The target is an ACT domain-containing protein: MAICHLPPNDYLPTTLGRARFWSVTRTDKGYSIVLPEENVPPGWQAETGWRGLKVQGPLDLDLTGVLASITTPLAEAKVSIFAISTYDTDYILVREKDLEKAKQVLMASGHTLL

The starting nanobody, numbered sequentially like the target: QVQLQESGGGLVQTGGSLRLSCKASGRIFSSYNTAWSRQAPGKQREFVASIRWSDGSTYYSGSVKGRFTVSRDNAKETVYLQMNDLKPEDSAVYYCAAFRADDGGIIFYNADYWGRGTQVTVSS

A model of the two together, with the target as the first chain:
Amino acid sequence: MAICHLPPNDYLPTTLGRARFWSVTRTDKGYSIVLPEENVPPGWQAETGWRGLKVQGPLDLDLTGVLASITTPLAEAKVSIFAISTYDTDYILVREKDLEKAKQVLMASGHTLL
Amino acid sequence: QVQLQESGGGLVQTGGSLRLSCKASGRIFSSYNTAWSRQAPGKQREFVASIRWSDGSTYYSGSVKGRFTVSRDNAKETVYLQMNDLKPEDSAVYYCAAFRADDGGIIFYNADYWGRGTQVTVSS
């Protein structure tokens, strides 16, 4: 997975919709875009080497503490994350070098992985 | 109606072996992935091992990798946990759980079904 930035004046290419996963947030500072590395257009400013961990959904929007139960152990283990919430569930991105550590921390916290 | 039932727990000496069984109803066995978790008194429940129904792929926590093996017997509709080289810190109630999931690396907050648990006690 890559985390990309575009200036606020840019137009988004229509080809983003072909990715199996893509996330776009626009602010007055520009676009923050997450997508698979193979879908990153040439020339984009991108931070690559992120790995996604999907929380099994659907999560009720009224649920509390689910994201905290995942992110708190990772923070205590000093694992950097990038979190994306969707209508159905949350996605936690970690750096490739931290992937095995993140998995072990979550398993020790009572979460199940497949 | 839909149930998971663990068996095979007991008292064993350090270095010994046990095999736990998780018997599932036919719909659970053929449609769900299975995981083993354990909980010692006063501790948080922790993941032990999982097996995917579709391709039989397995995943292990670091604390048990190399000592424990999870497997499926489709004819008996049963998932096993073979536990070798047992240590006192492996003493816990072991739970079987069923999950609807298609991909590895997915974090499961909740299981769809849980068994009642079976006690494993490892003496020094």

All structures and binding effects here are model predictions, and experiments might show otherwise.

## Positions 104 and 108

In the binder's CDR3, Gly104 has no steady contact, while Phe108 packs against target Gln56, Thr112 and Leu114. Are p.Gly104Arg and p.Phe108Tyr tolerated without loss of predicted affinity?

Yes, it even improves, making this the baseline. Tyr108 keeps the same partners, Arg104 grazes target Leu114, and binder Gly105 gains a backbone hydrogen bond to target Lys54. That bond may help, but neither mutation can be credited alone.

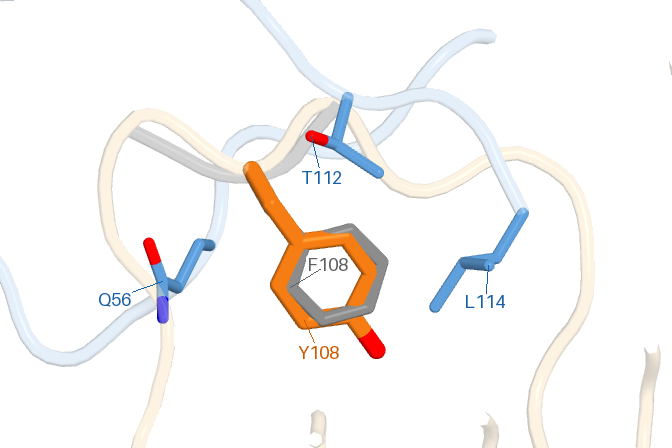
p.Phe108Tyr beside target Gln56, Thr112 and Leu114, with the old side chain gray, the new orange and the target blue. Dashes in these pictures mark polar contacts in a single prediction; the text follows the consensus of the predictions, so the two can differ.

## Positions 105 and 106

Binder Gly105 makes backbone bonds with target Lys54 and Leu114; binder Ile106 rests on target Lys54 and Gln56. Can a candidate with p.Gly105Ala and p.Ile106Leu out-bind the baseline?

No, it is predicted to fall far short. No reliable binding arrangement emerges, perhaps because this stretch of backbone shifts.

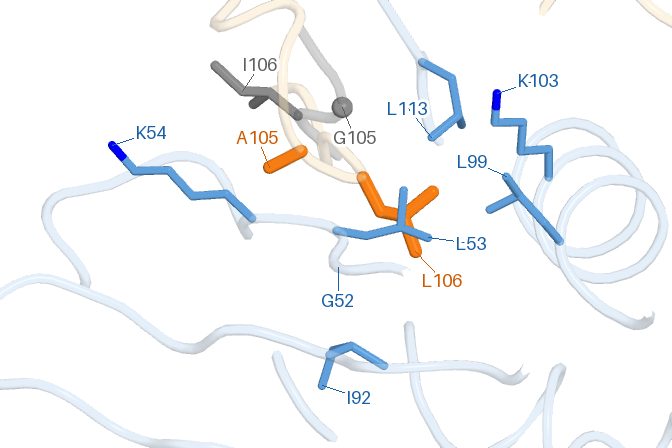
p.Ile106Leu and p.Gly105Ala overlaid on the baseline pose, near target Leu53 and Lys54.

## Position 105

Suppose the baseline acquires only p.Gly105Ala, at that same backbone-bonded glycine. Which way does predicted binding move?

Sharply downward, with no dependable pose. One methyl group suffices, possibly because the loop, in this sequence context, adopts a shape that favors glycine.

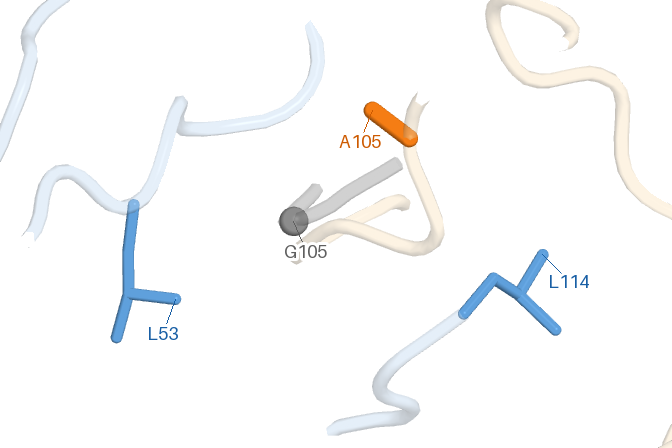
p.Gly105Ala overlaid on the baseline pose, near target Leu53 and Leu114.

## Positions 59 and 105

Binder Tyr59, in CDR2, lies against target Lys103 and Met107, while binder Gly105 bonds to the target's backbone. Is predicted binding lower or higher after p.Tyr59Arg and p.Gly105Ser?

Much lower, and the placement is uncertain. Serine may disturb the loop as alanine does, and arginine may be repelled by target Lys103.

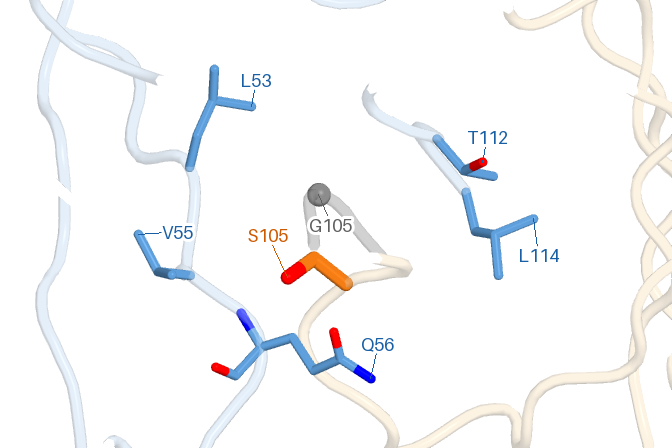
p.Gly105Ser overlaid on the baseline pose, near target Leu53, Gln56 and Leu114.

## Position 33

Binder Asn33, in CDR1, touches the target's terminal Leu114. How should p.Asn33Met rank against the baseline?

Far below it in predicted binding, with no trustworthy pose. Methionine might seem a natural partner for leucine, but the space may suit only a shorter, polar side chain.

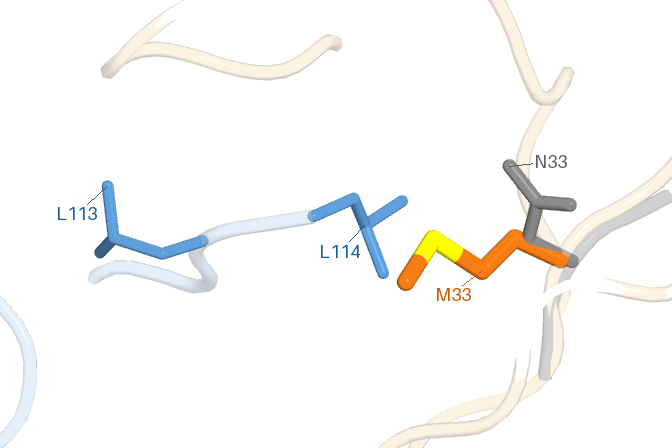
p.Asn33Met overlaid on the baseline pose, near target Leu113 and Leu114.

## Positions 99, 105 and 109

Binder Phe99 covers target Thr112 and Leu114, and binder Tyr109 meets target Val55, Gln56, Leu59 and Val66. Are p.Phe99Gly and p.Tyr109Trp tolerated alongside p.Gly105Ala, at the backbone-bonded glycine?

No, predicted affinity drops steeply and the pose is unresolved. Ala105 already harms this baseline by itself, so the aromatic changes cannot be judged.

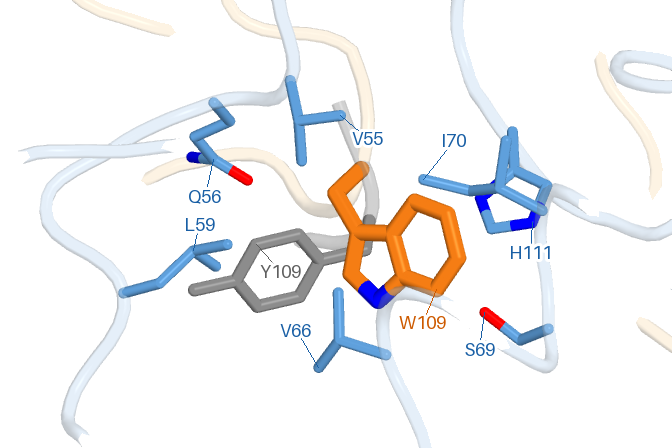
p.Tyr109Trp overlaid on the baseline pose, near target Val55, Leu59 and Val66.

## Positions 107 and 108

Binder Ile107 nestles among target Leu53, Ile70, Leu106, His111 and Leu113; binder Tyr108 lies on target Gln56, Thr112 and Leu114. Can p.Ile107Val with p.Tyr108Leu out-bind the baseline?

No, the prediction is far weaker, without a convincing complex. Both side chains shrink, plausibly underfilling the pocket and uncovering the adjacent surface.

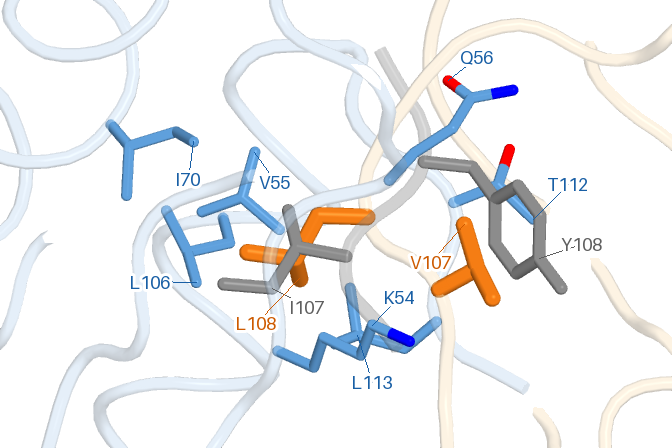
p.Ile107Val and p.Tyr108Leu overlaid on the baseline pose, near target Ile70, Leu106 and Thr112.

## Positions 33, 59 and 108

Binder Asn33 and Tyr108 both touch target Leu114, and binder Tyr59 touches target Lys103 and Met107. If the baseline acquires p.Asn33Gly, p.Tyr59Lys and p.Tyr108Leu, where does predicted binding go?

Far downward, with no clear docking. Reduced packing around target Leu114 or charge repulsion from target Lys103 could be responsible.

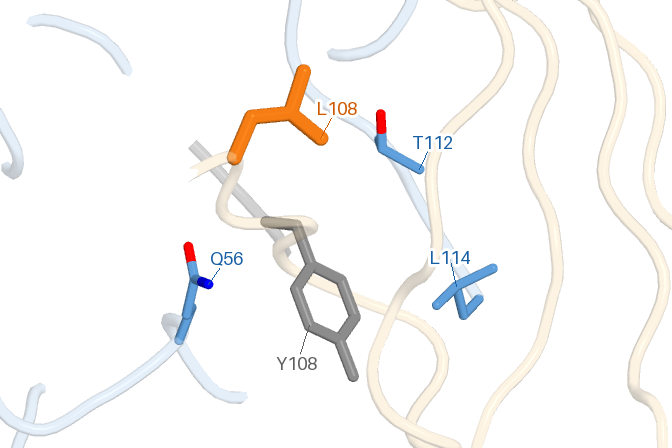
p.Tyr108Leu overlaid on the baseline pose, near target Gln56, Thr112 and Leu114.

## Positions 33, 52 and 109

Binder Asn33 contacts target Leu114, which binder Arg52 just brushes; binder Tyr109 sits against target Val55, Leu59 and Val66. Is predicted binding lower or higher after p.Asn33Asp, p.Arg52Asn and p.Tyr109Lys?

Much lower, and no pose is credible. Lysine probably suits that oily patch poorly, while the other mutations make the surroundings of the target's terminal carboxylate more negative.

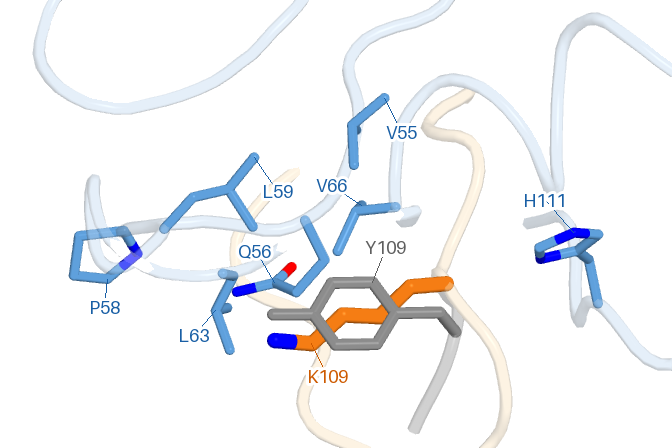
p.Tyr109Lys with target Val55, Leu59, Leu63 and Val66.

## Positions 106, 107 and 108

Binder Ile106 rests on target Lys54 and Gln56, binder Ile107 fills the hydrophobic pocket, and binder Tyr108 spans target Gln56, Thr112 and Leu114. How should a candidate with p.Ile106Asn, p.Ile107Leu and p.Tyr108Phe rank?

About level in predicted binding, so the baseline stays. Leu107 occupies much the same pocket, and Phe108 keeps a ring against target Gln56 and Leu114. Asn106 bonds to the target's Lys54 backbone as binder Gly105 lets go of it, so gains and losses may cancel.

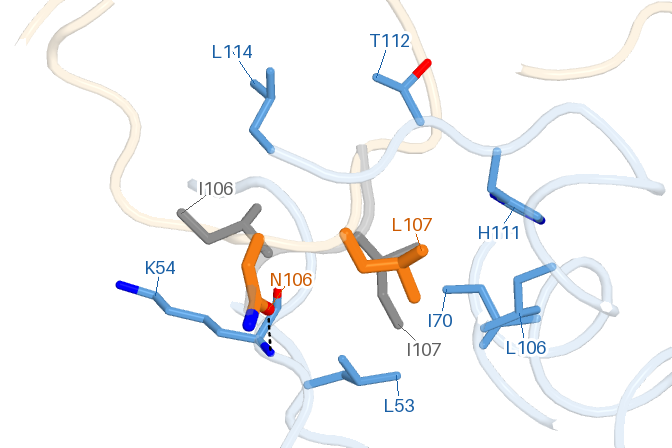
p.Ile107Leu and p.Ile106Asn with target Leu53, Lys54, Ile70 and Leu106.

## Positions 59, 104 and 105

Binder Tyr59 leans on target Lys103 and Met107, binder Arg104 grazes target Leu114, and binder Gly105 holds its backbone bonds. Are p.Tyr59Leu, p.Arg104Gly and p.Gly105Ala tolerated together?

Yes, predicted affinity even rises, and this becomes the baseline. Binder Leu59 packs on target Leu113 and Leu114, Ala105 rests on target Lys54, and binder Asp102 forms a salt bridge with that lysine. Why is alanine acceptable now? Restoring glycine at 104 may supply the lost flexibility, though the Leu59 mutation could also contribute.

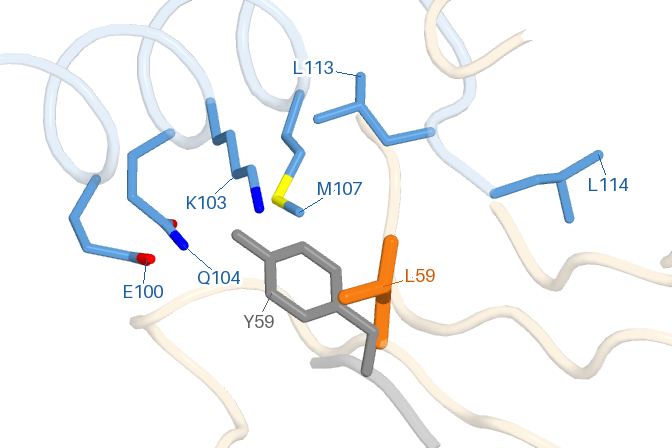
p.Tyr59Leu with target Lys103, Met107, Leu113 and Leu114.

## Position 106

Binder Ile106 now packs on target Leu53 and makes backbone bonds with target Lys54 and Leu114. Can p.Ile106Asp out-bind the baseline?

Yes, the model predicts it can, and it becomes the baseline. Asp106 keeps those contacts and adds a side-chain hydrogen bond to the target's Lys54 backbone, as asparagine did. This probably steadies the loop, even though binder Asp102 loses its salt bridge.

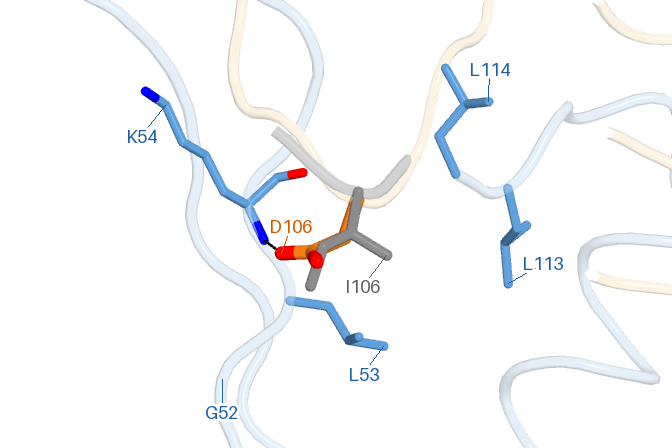
p.Ile106Asp with target Leu53, Lys54 and Leu114.

## Position 106 again

Binder Asp106 touches target Leu53 and bonds through both backbone and side chain. If the baseline acquires p.Asp106Tyr, which way does predicted binding move?

Steeply downward. Tyrosine reaches further, packing on target Lys103, Leu113 and Leu114 and hydrogen-bonding to that lysine. Yet the side-chain bond to target Lys54 disappears, as does binder Ala105's packing. The ring's bulk may push the loop out of place.

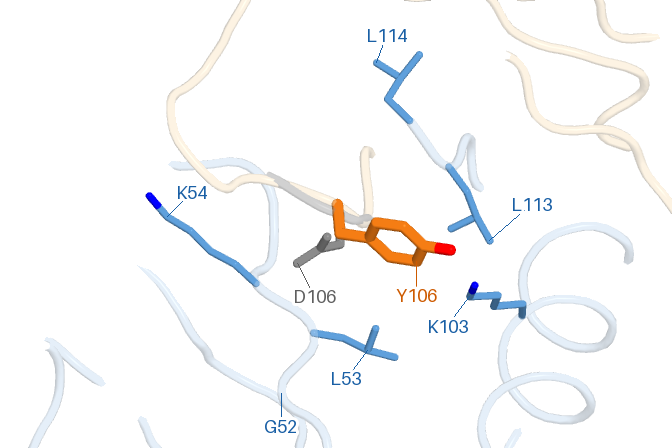
p.Asp106Tyr with target Leu53, Lys54, Lys103 and Leu113.

## Positions 106 and 107

Binder Asp106 bonds to target Lys54, and binder Ile107 sits among target Leu53, Val55, Ile70, Leu106 and His111. Is predicted binding lower or higher after p.Asp106Gly and p.Ile107Phe?

Far lower, with no secure placement. Glycine forfeits the side-chain bond, and phenylalanine may overfill the pocket.

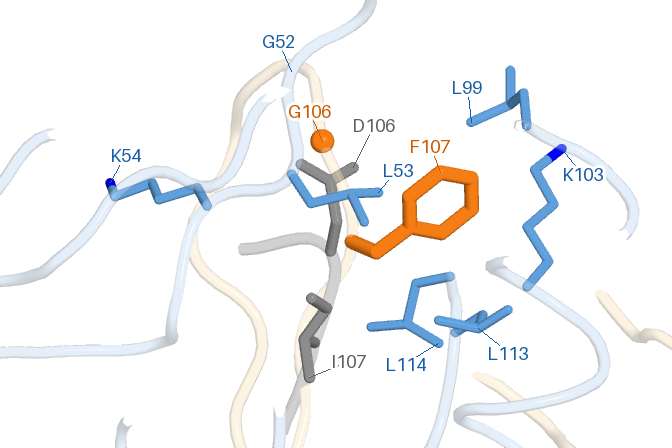
p.Ile107Phe and p.Asp106Gly with target Leu53, Lys54 and Leu113.

## Positions 53, 106 and 107

Binder Trp53 has no lasting contact, whereas binder Asp106 and Ile107 grip the target's Lys54 backbone and hydrophobic pocket. How should p.Trp53Thr with p.Asp106Tyr and p.Ile107Arg rank?

Far below the baseline in predicted binding, and without a reliable pose. Tyr106 is already costly alone, and arginine would likely bury a charge among hydrophobic residues.

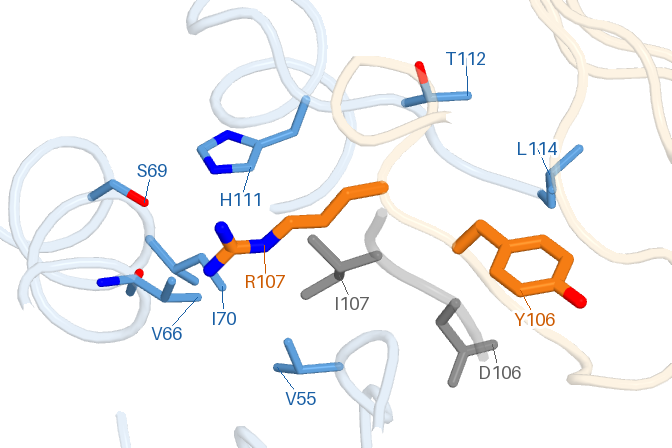
p.Ile107Arg and p.Asp106Tyr overlaid on the baseline pose, near target Val55, Ile70 and His111.

## Positions 52 and 103

Binder Arg52 now packs on target Leu114 and hydrogen-bonds to its backbone; binder Asp103 skims target Lys54, Gln56 and Gly57. Are p.Arg52Phe and p.Asp103Trp tolerated?

No, predicted affinity falls heavily and the pose is uncertain. Phenylalanine cannot make arginine's hydrogen bond, and tryptophan may crowd the loop.

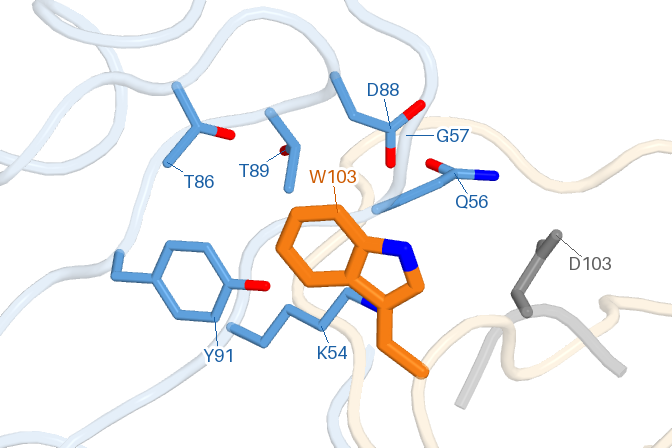
p.Asp103Trp overlaid on the baseline pose, near target Lys54, Gln56 and Gly57.

## What the target asks for

The best design carries p.Tyr59Leu, p.Gly105Ala, p.Ile106Asp and p.Phe108Tyr, and is predicted to bind far better than the start, with a confidently modelled interface: QVQLQESGGGLVQTGGSLRLSCKASGRIFSSYNTAWSRQAPGKQREFVASIRWSDGSTLYSGSVKGRFTVSRDNAKETVYLQMNDLKPEDSAVYYCAAFRADDGADIYYNADYWGRGTQVTVSS

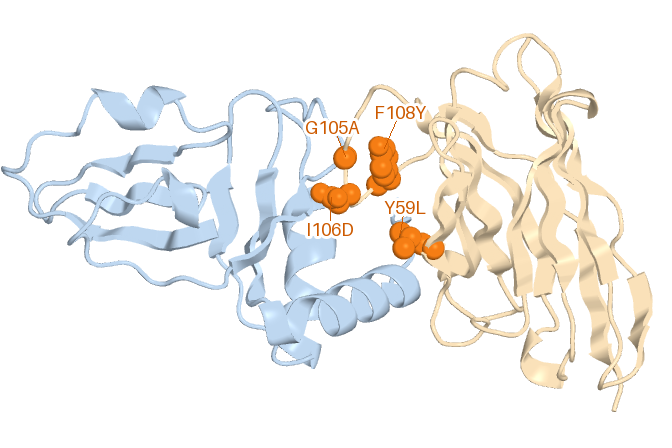
The final complex, target pale blue and binder pale orange, with changed side chains as orange spheres.

The predictions favor a CDR3 whose residues 106 to 108 pair their backbone with target Lys54, Gln56, Thr112 and Leu114. Binder position 106 does best with aspartate, a short hydrogen-bond acceptor. Position 107 suits isoleucine or perhaps leucine, with aromatic rings on either side at 99, 108 and 109. Around target Leu114, the binder's Asn33, Arg52 and Leu59 appear worth keeping, while its untested framework residues Gln44, Phe47 and Gly62 hold the target's helix.

The predictions argue against methionine at binder position 33, tyrosine at 106, and alanine at 105 in the Arg104 and Tyr59 background. Less certainly, since these come only in combinations, they disfavor positive charge at 59, 107 or 109, a much different size at 107, and losing the ring at 108.